Substitutions in a minibinder designed against TusB

The target was the tRNA 5-methylaminomethyl-2-thiouridine synthase TusB from Desulfovibrio.

Target sequence: MLFLLHTSRTEGLEELRILGGDEDKAVLLVGDAVYLGLPGQVDVFETLGVDAVFAARDAVSVRGVVPAEAVAVLGYDGMAKLILDDHDQVISL

Starting binder sequence: SSEAEELRARRFANAFDQIFLLYLIAELAGDEEAMEVLLRSYLRKFRASGEVESVEDARRRFDEFKRRDPAFYRYLRRLAEASLRRPRQ

Computed backbone of the complex, before any changes:
């Protein structure tokens, strides 16, 4: 199950917890959510049972964010593959 | 539960909507190369189903969506604009 997070607000993380349950989960950070990819913030996803964290390259670049090493930064081709090929369910939050 | 149902009703959950959002981001940024990558990715995924037969078909479908569901298009466009928001100089 892939979640696209659009904001860094706590509400999105709570929604992820509720909808994700015990499923295998991945997150793609877009827009302001890329701030959750920073070294001090990204650990929250481990507590939510998220197996992989990705971030949109253009959102990261525009904001001057340097994500934690564990966050995979993706261009449009990588994001398209993630959404279309790697998961059978994708939900925007 | 009722909580989970309400949350699902507030979001889009299909692959077309997600790729279309990325396409809107690329379009707003003026990134024609990224738009082409997204159209070709969509074509690659859905060509076998007969749903889309060319890059031109994919582009036409995306452009038609703006007219067929203008309320949802405006919602997705706001998300795309927020994705590209830059700090004030």
């Amino acid at each position: 199950m892939l979640f696209l997070l659009h904001t860094s607000r706590t509400e999105g993380l709570e929604e992820l917890r509720i909808l994700g349950g015990d499923e295998d989960k991945a997150v793609l950070l877009v827009g302001d959510a890329v701030y959750l990819g920073l070294p001090g913030q990204v650990d929250v996803f481990e507590t939510l049972g998220v197996d992989a964290v990705f971030a949109a390259r253009d959102a990261v670049s525009v904001r001057g964010v340097v994500p934690a090493e564990a966050v995979a930064v993706l261009g449009y081709d990588g994001m398209a593959k993630l959404i279309l090929d790697d998961h059978d369910q994708v939900i925007s939050l | 539960s009722s909580e989970a149902e309400e949350l699902r009703a507030r979001r889009f959950a299909n692959a077309f909507d997600q790729i279309f959002l990325l396409y809107l981001i690329a379009e707003l940024a003026g990134d024609e190369e990224a738009m082409e990558v997204l159209l070709r990715s969509y074509l690659r995924k859905f060509r076998a189903s007969g749903e889309v037969e060319s890059v031109e078909d994919a582009r036409r479908r995306f452009d038609e969506f703006k007219r067929r569901d203008p309320a949802f298009y405006r919602y997705l466009r706001r998300l795309a604009e927020a994705s590209l928001r830059r700090p004030r100089q």

All structures and substitution effects described here came from computation, and none was measured in an experiment.

The first variant changed binder alanine 34 to leucine, in helix 3, and was strongly disfavored by the calculation. Ala34 had rested against target Tyr76, whereas the leucine variant could not be placed reliably on the target. This suggested that there was little room for more than a methyl group beside the aromatic ring. The starting design remained the parent sequence.

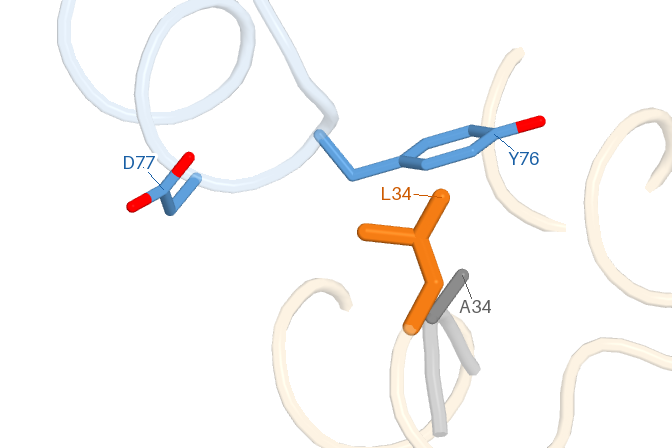
Alanine 34 to leucine, laid onto the parent's pose, with the old side chain in gray, the new one in orange, and target Tyr76 and Asp77 in blue. Throughout, dashed lines are the polar contacts of just the one model drawn; a bond that most other predictions lack is treated as absent in the text.

Changing leucine 22 to valine, in binder helix 2, gave a large predicted loss. Leu22 had reached target Tyr76, Met79 and Ile83, but valine retained only Tyr76. The shorter side chain probably left this hydrophobic patch underfilled, and a new contact between binder Leu84 and target Asp58 did not compensate.

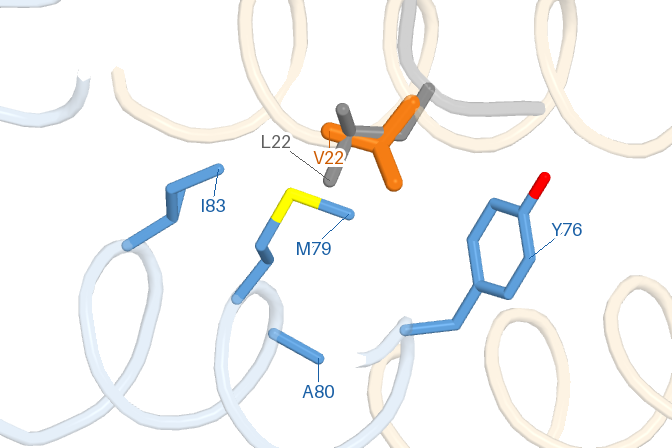
Leucine 22 to valine, with target Tyr76, Met79, Ala80 and Ile83.

The substitution of arginine 86 to phenylalanine, in the binder's C-terminal loop, left the ranking essentially unchanged and was not kept. Arginine had lain against target Val62, while phenylalanine found no lasting partner, suggesting that the Val62 contact contributed little.

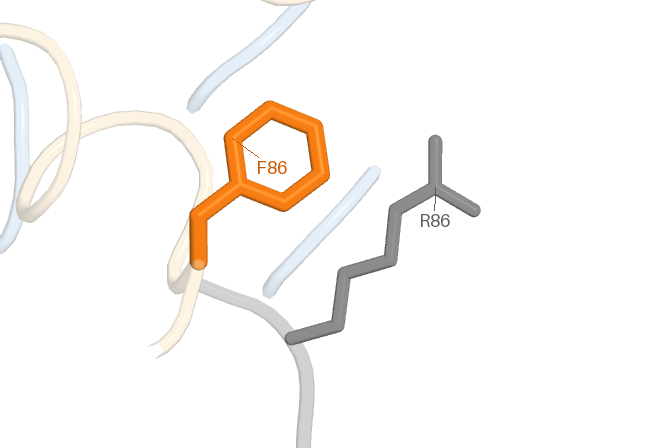
Arginine 86 to phenylalanine, with the parent laid onto the new pose and no target residue near enough to draw.

A variant changing phenylalanine 20 to valine, in helix 2, ranked level with the parent sequence and was set aside. Neither side chain engaged the target consistently, which may explain why the aromatic ring was dispensable.

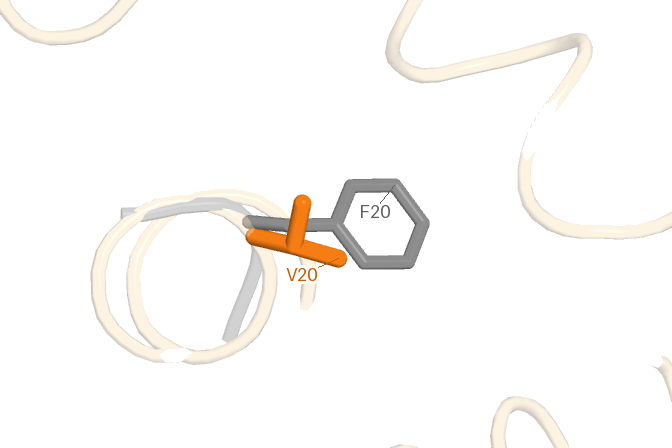
Phenylalanine 20 to valine, with no target residue within drawing range.

Also in helix 2, glutamine 18 to valine was neutral in the calculation and was not retained. Gln18 had contacted target Ile83 and Val90 and formed a hydrogen bond with Ser92. Valine lost that bond, kept the nonpolar contacts and added target Leu4. Either the bond mattered little or the added hydrophobic contact offset its loss.

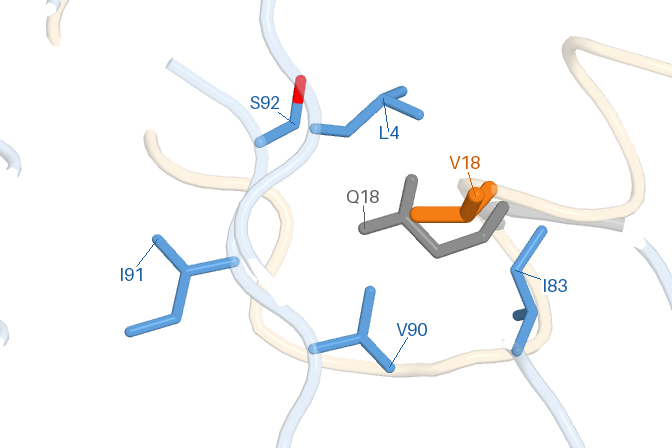
Glutamine 18 to valine, with target Leu4, Ile83, Val90, Ile91 and Ser92.

Changing leucine 21 to tyrosine, in the same helix, produced a predicted gain. Leucine had only grazed target His6, whereas tyrosine settled against both His6 and Val30. The longer, flat side chain appeared to bridge a gap, offering a ring surface suited to both the imidazole and the valine methyl groups. This variant became the parent sequence.

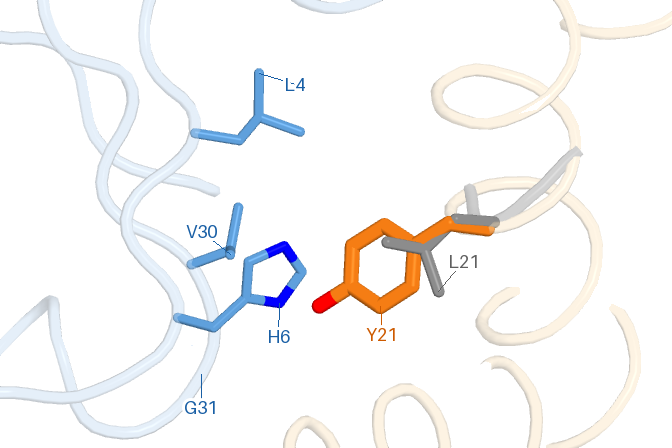
Leucine 21 to tyrosine, with target Leu4, His6, Val30 and Gly31.

On that background, alanine 34 to valine, in helix 3, ranked far worse. Alanine had fitted against target Tyr76, but with valine, as with leucine, the calculation yielded no dependable arrangement of the complex. Even a modest branched side chain seemed too bulky for this close approach.

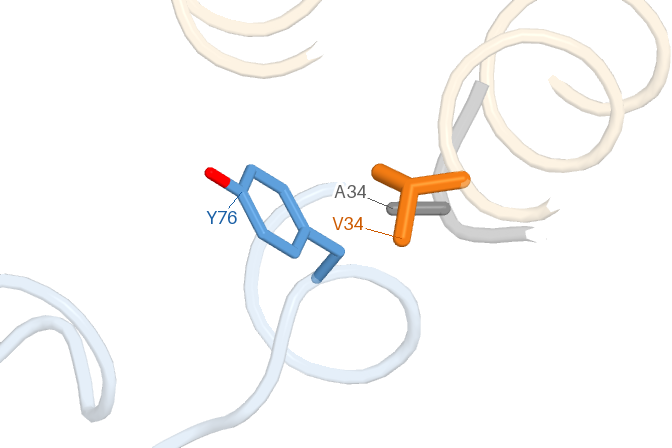
Alanine 34 to valine, with target Tyr76.

The substitution of glutamine 18 to leucine was disfavored. Leucine preserved the contacts that glutamine made in this parent with target Leu4, Ile83 and Val90, but lost the hydrogen bond to Ser92, and binder Arg86 parted from target Val62. Valine had given up the same bond without penalty, although before Tyr21 was present, so the missing bond alone did not explain the result. Leucine's shape may have suited the site less well.

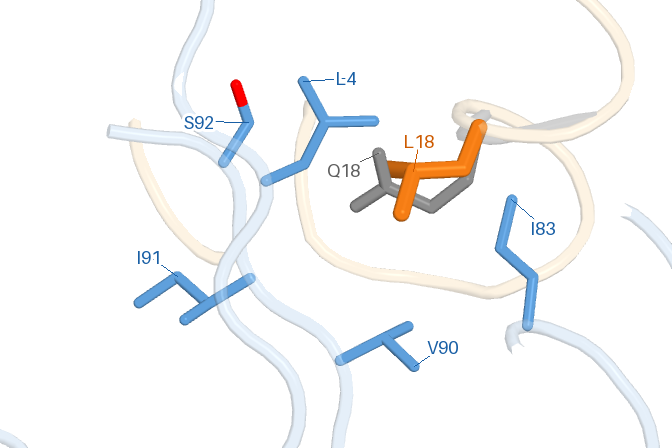
Glutamine 18 to leucine, with target Leu4, Ile83, Val90, Ile91 and Ser92.

Near the start of helix 1, glutamate 3 to methionine made no appreciable difference and was not adopted. Glu3 had touched target Ile18, and methionine made no persistent contact, implying that this position was peripheral to the interface.

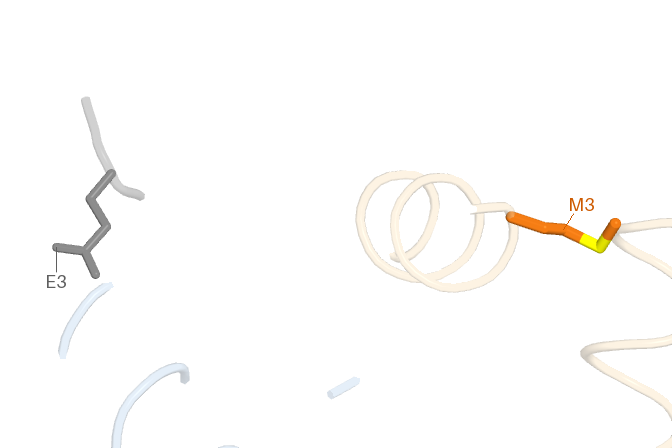
Glutamate 3 to methionine, with the parent laid onto the new pose and no target residue close enough to show.

Changing serine 83 to histidine, in binder helix 5, was favored by the calculation. Serine had offered only a hydrogen bond from its backbone to target Arg63. Histidine kept that bond, lay against target Val30, Gly31, Asp58 and Ala59, and formed hydrogen bonds with Asp58 and the backbone of Gly31. Elsewhere, binder Tyr21 gained contact with target Leu4, and binder Arg86 drew back from target Val62. The imidazole probably suited this partly polar site because it could fill space and hydrogen bond at once. The variant, carrying both Tyr21 and His83, became the parent sequence.

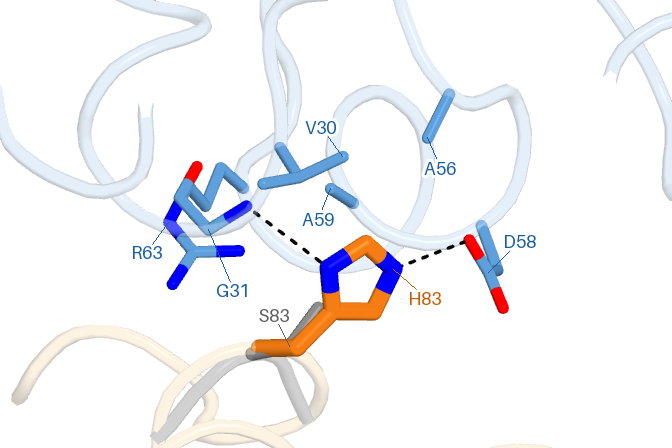
Serine 83 to histidine, with target Val30, Gly31, Ala56, Asp58, Ala59 and Arg63.

In helix 2, leucine 22 to arginine caused a large predicted loss. Leucine had nestled among target Tyr76, Met79 and Ile83, and no trustworthy binding mode emerged with arginine. The likely cause was the difficulty of burying a long, charged side chain in that nonpolar patch.

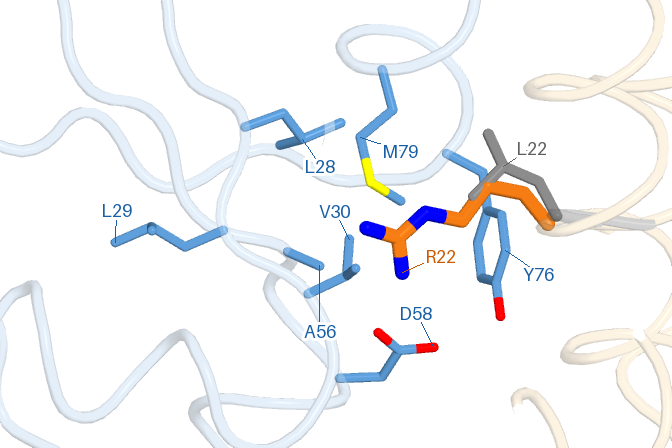
Leucine 22 to arginine, laid onto the parent's pose, with target residues including Val30, Asp58, Tyr76 and Met79.

The loop substitution of arginine 86 to proline was neither favored nor disfavored, and the parent sequence stood. Arginine had only a marginal contact with target Val62 in this background. Proline met target Arg63, but binder Pro87 lost its own contact with that residue, so one proline appeared simply to replace the other.

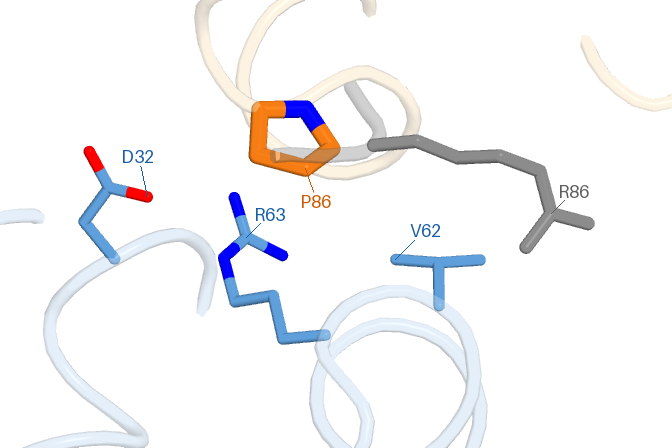
Arginine 86 to proline, with the parent laid onto the new pose and target Asp32, Val62 and Arg63 shown.

Changing aspartate 63 to glutamate, in binder helix 4, had no evident effect on the ranking and was not carried forward. The substitution preserved the charge, and neither residue had a regular partner on the target.

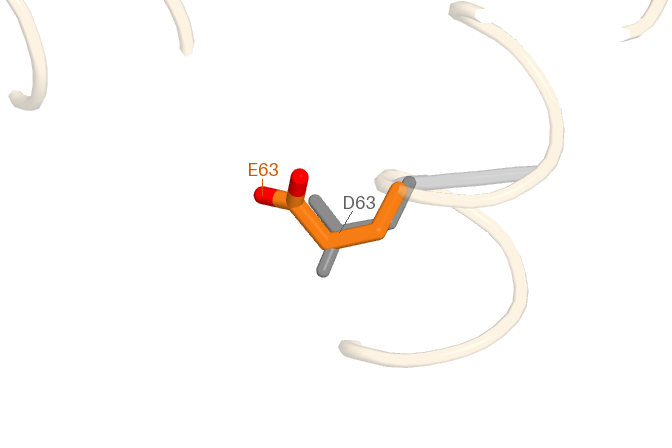
Aspartate 63 to glutamate, with no target residue near enough to draw.

A variant changing leucine 28 to alanine, in binder helix 2, ranked alongside the parent sequence and was not kept. Neither residue held a contact with the target, although others shifted. Binder Arg11 gained a hydrogen bond to the backbone of target Leu93, binder Phe12 met the same residue, and binder Gln18 reached target Leu4. Meanwhile, binder Tyr21, Leu22 and His83 lost their packing against target Leu4, Tyr76 and Asp58, respectively. These changes may have balanced out.

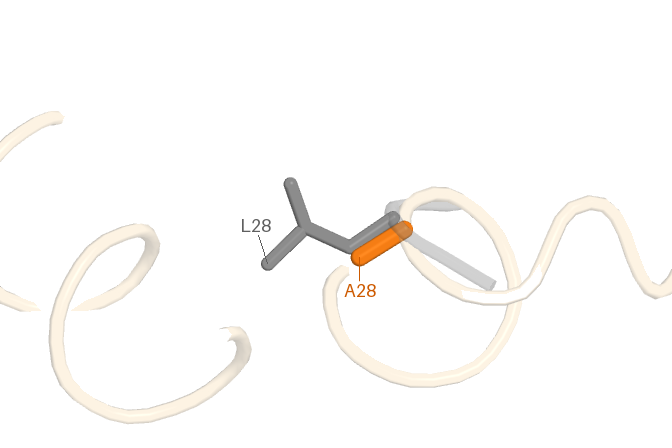
Leucine 28 to alanine, with no target residue within drawing range.

Shortening glutamine 18 to asparagine brought neither a predicted gain nor a loss, and glutamine was retained. The smaller amide still contacted target Ile83 and Val90 and formed the hydrogen bond with Ser92, apparently doing the same job.

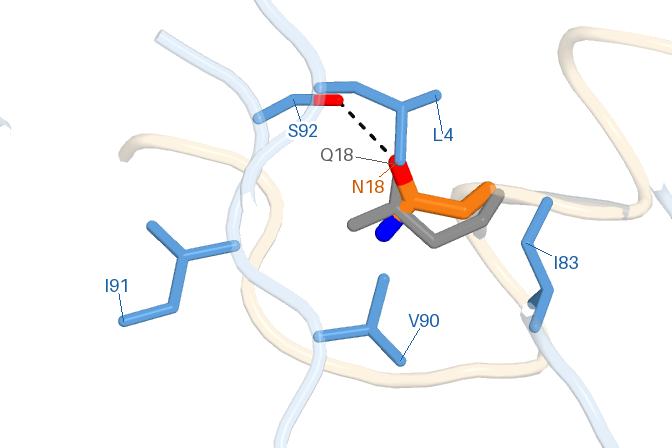
Glutamine 18 to asparagine, with target Leu4, Ile83, Val90, Ile91 and Ser92.

The substitution of alanine 26 to glycine, in helix 2, ranked about the same and was set aside. Removing the methyl group reduced the contact with target Tyr76 to a glancing one. Ala26 therefore seemed a minor contributor to the packing around that ring.

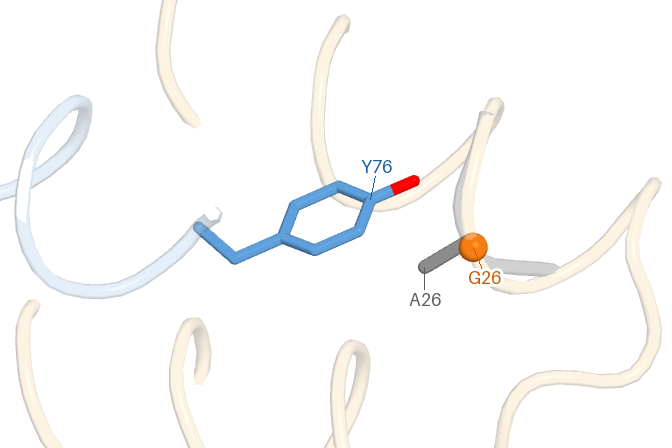
Alanine 26 to glycine, with target Tyr76.

In helix 3, valine 37 to isoleucine was neutral and was not adopted. Valine had contacted target Asp77 in this parent, and isoleucine reached Tyr76 as well. The extra carbon was accommodated, but perhaps added little to a ring already flanked by other binder side chains.

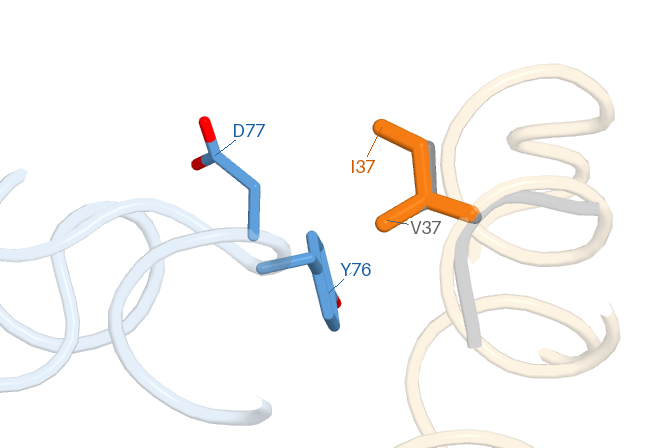
Valine 37 to isoleucine, with target Tyr76 and Asp77.

Changing alanine 13 to methionine, in the loop after helix 1, left the ranking much as it was, and alanine stayed. Alanine had brushed target Val90 and Ile91, whereas methionine lay against Ser92. Binder Ile25 took over from Leu22 in contacting target Tyr76, binder Gln18 lost its hydrogen bond to target Ser92, and binder Tyr21 separated from target Leu4. The larger residue appeared to redistribute contacts without net benefit.

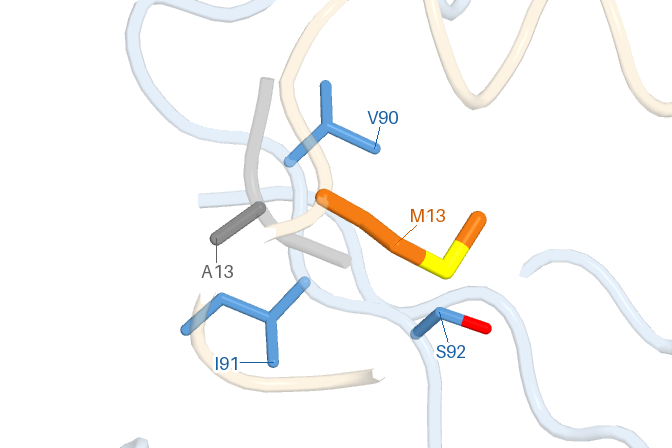
Alanine 13 to methionine, with target Val90, Ile91 and Ser92.

The substitution of arginine 86 to lysine, in the C-terminal loop, ranked on a par with the parent sequence and was not retained. Both basic residues only skimmed target Val62, consistent with the indifference of this position to phenylalanine and proline.

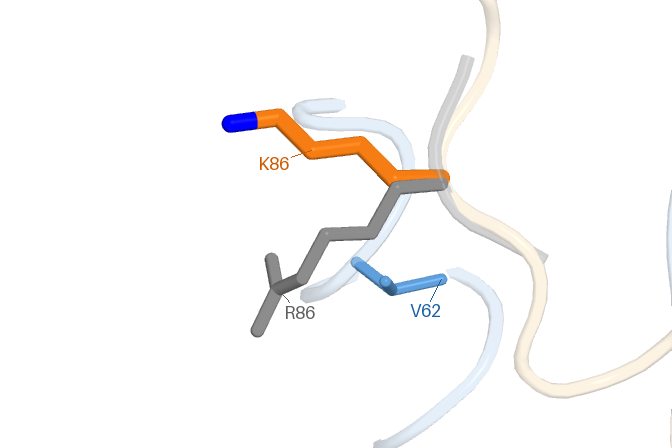
Arginine 86 to lysine, with target Val62.

The best design overall combined leucine 21 to tyrosine with serine 83 to histidine. It ranked far better than the starting design, and its interface was predicted with confidence.

Final binder sequence: SSEAEELRARRFANAFDQIFYLYLIAELAGDEEAMEVLLRSYLRKFRASGEVESVEDARRRFDEFKRRDPAFYRYLRRLAEAHLRRPRQ

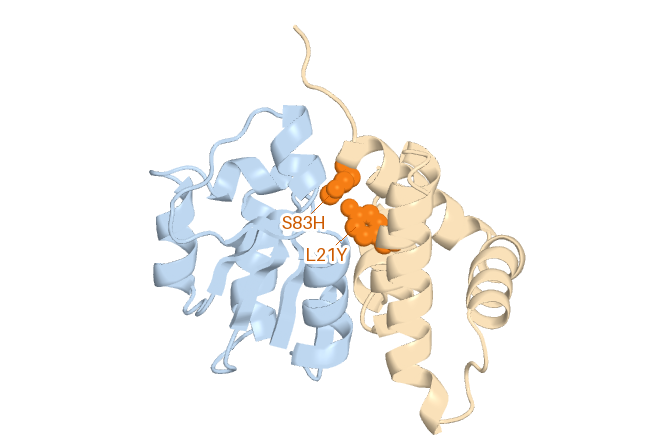
The final complex, with the target in pale blue, the binder in pale orange, and the substituted side chains Tyr21 and His83 as orange spheres.

Taken together, the predictions favored a binder that fitted closely over the hydrophobic surface formed by target Tyr76, Met79 and Ile83. Leucine suited binder position 22 and alanine suited position 34. Both gains came from placing larger ring side chains near target Val30: tyrosine at position 21, which also met target Leu4 and His6, and histidine at position 83, which combined packing with hydrogen bonds to target Gly31 and Asp58. Position 18, facing target Ile83 and Val90, accepted glutamine, asparagine or valine.

Other contacts in the final model were not tested by substitution. They included nonpolar packing by binder Ile19 and Leu38, a backbone hydrogen bond between binder Phe12 and target Ser92, and salt bridges from binder Arg10 and Arg44 to target Glu15 and Asp85, respectively. The substitutions tried at binder positions 3, 13, 20, 26, 28, 37, 63 and 86 offered no predicted advantage. The choices to avoid, according to the calculation, were leucine at position 18 and, above all, a shorter or charged side chain at position 22 or a bulkier one at position 34.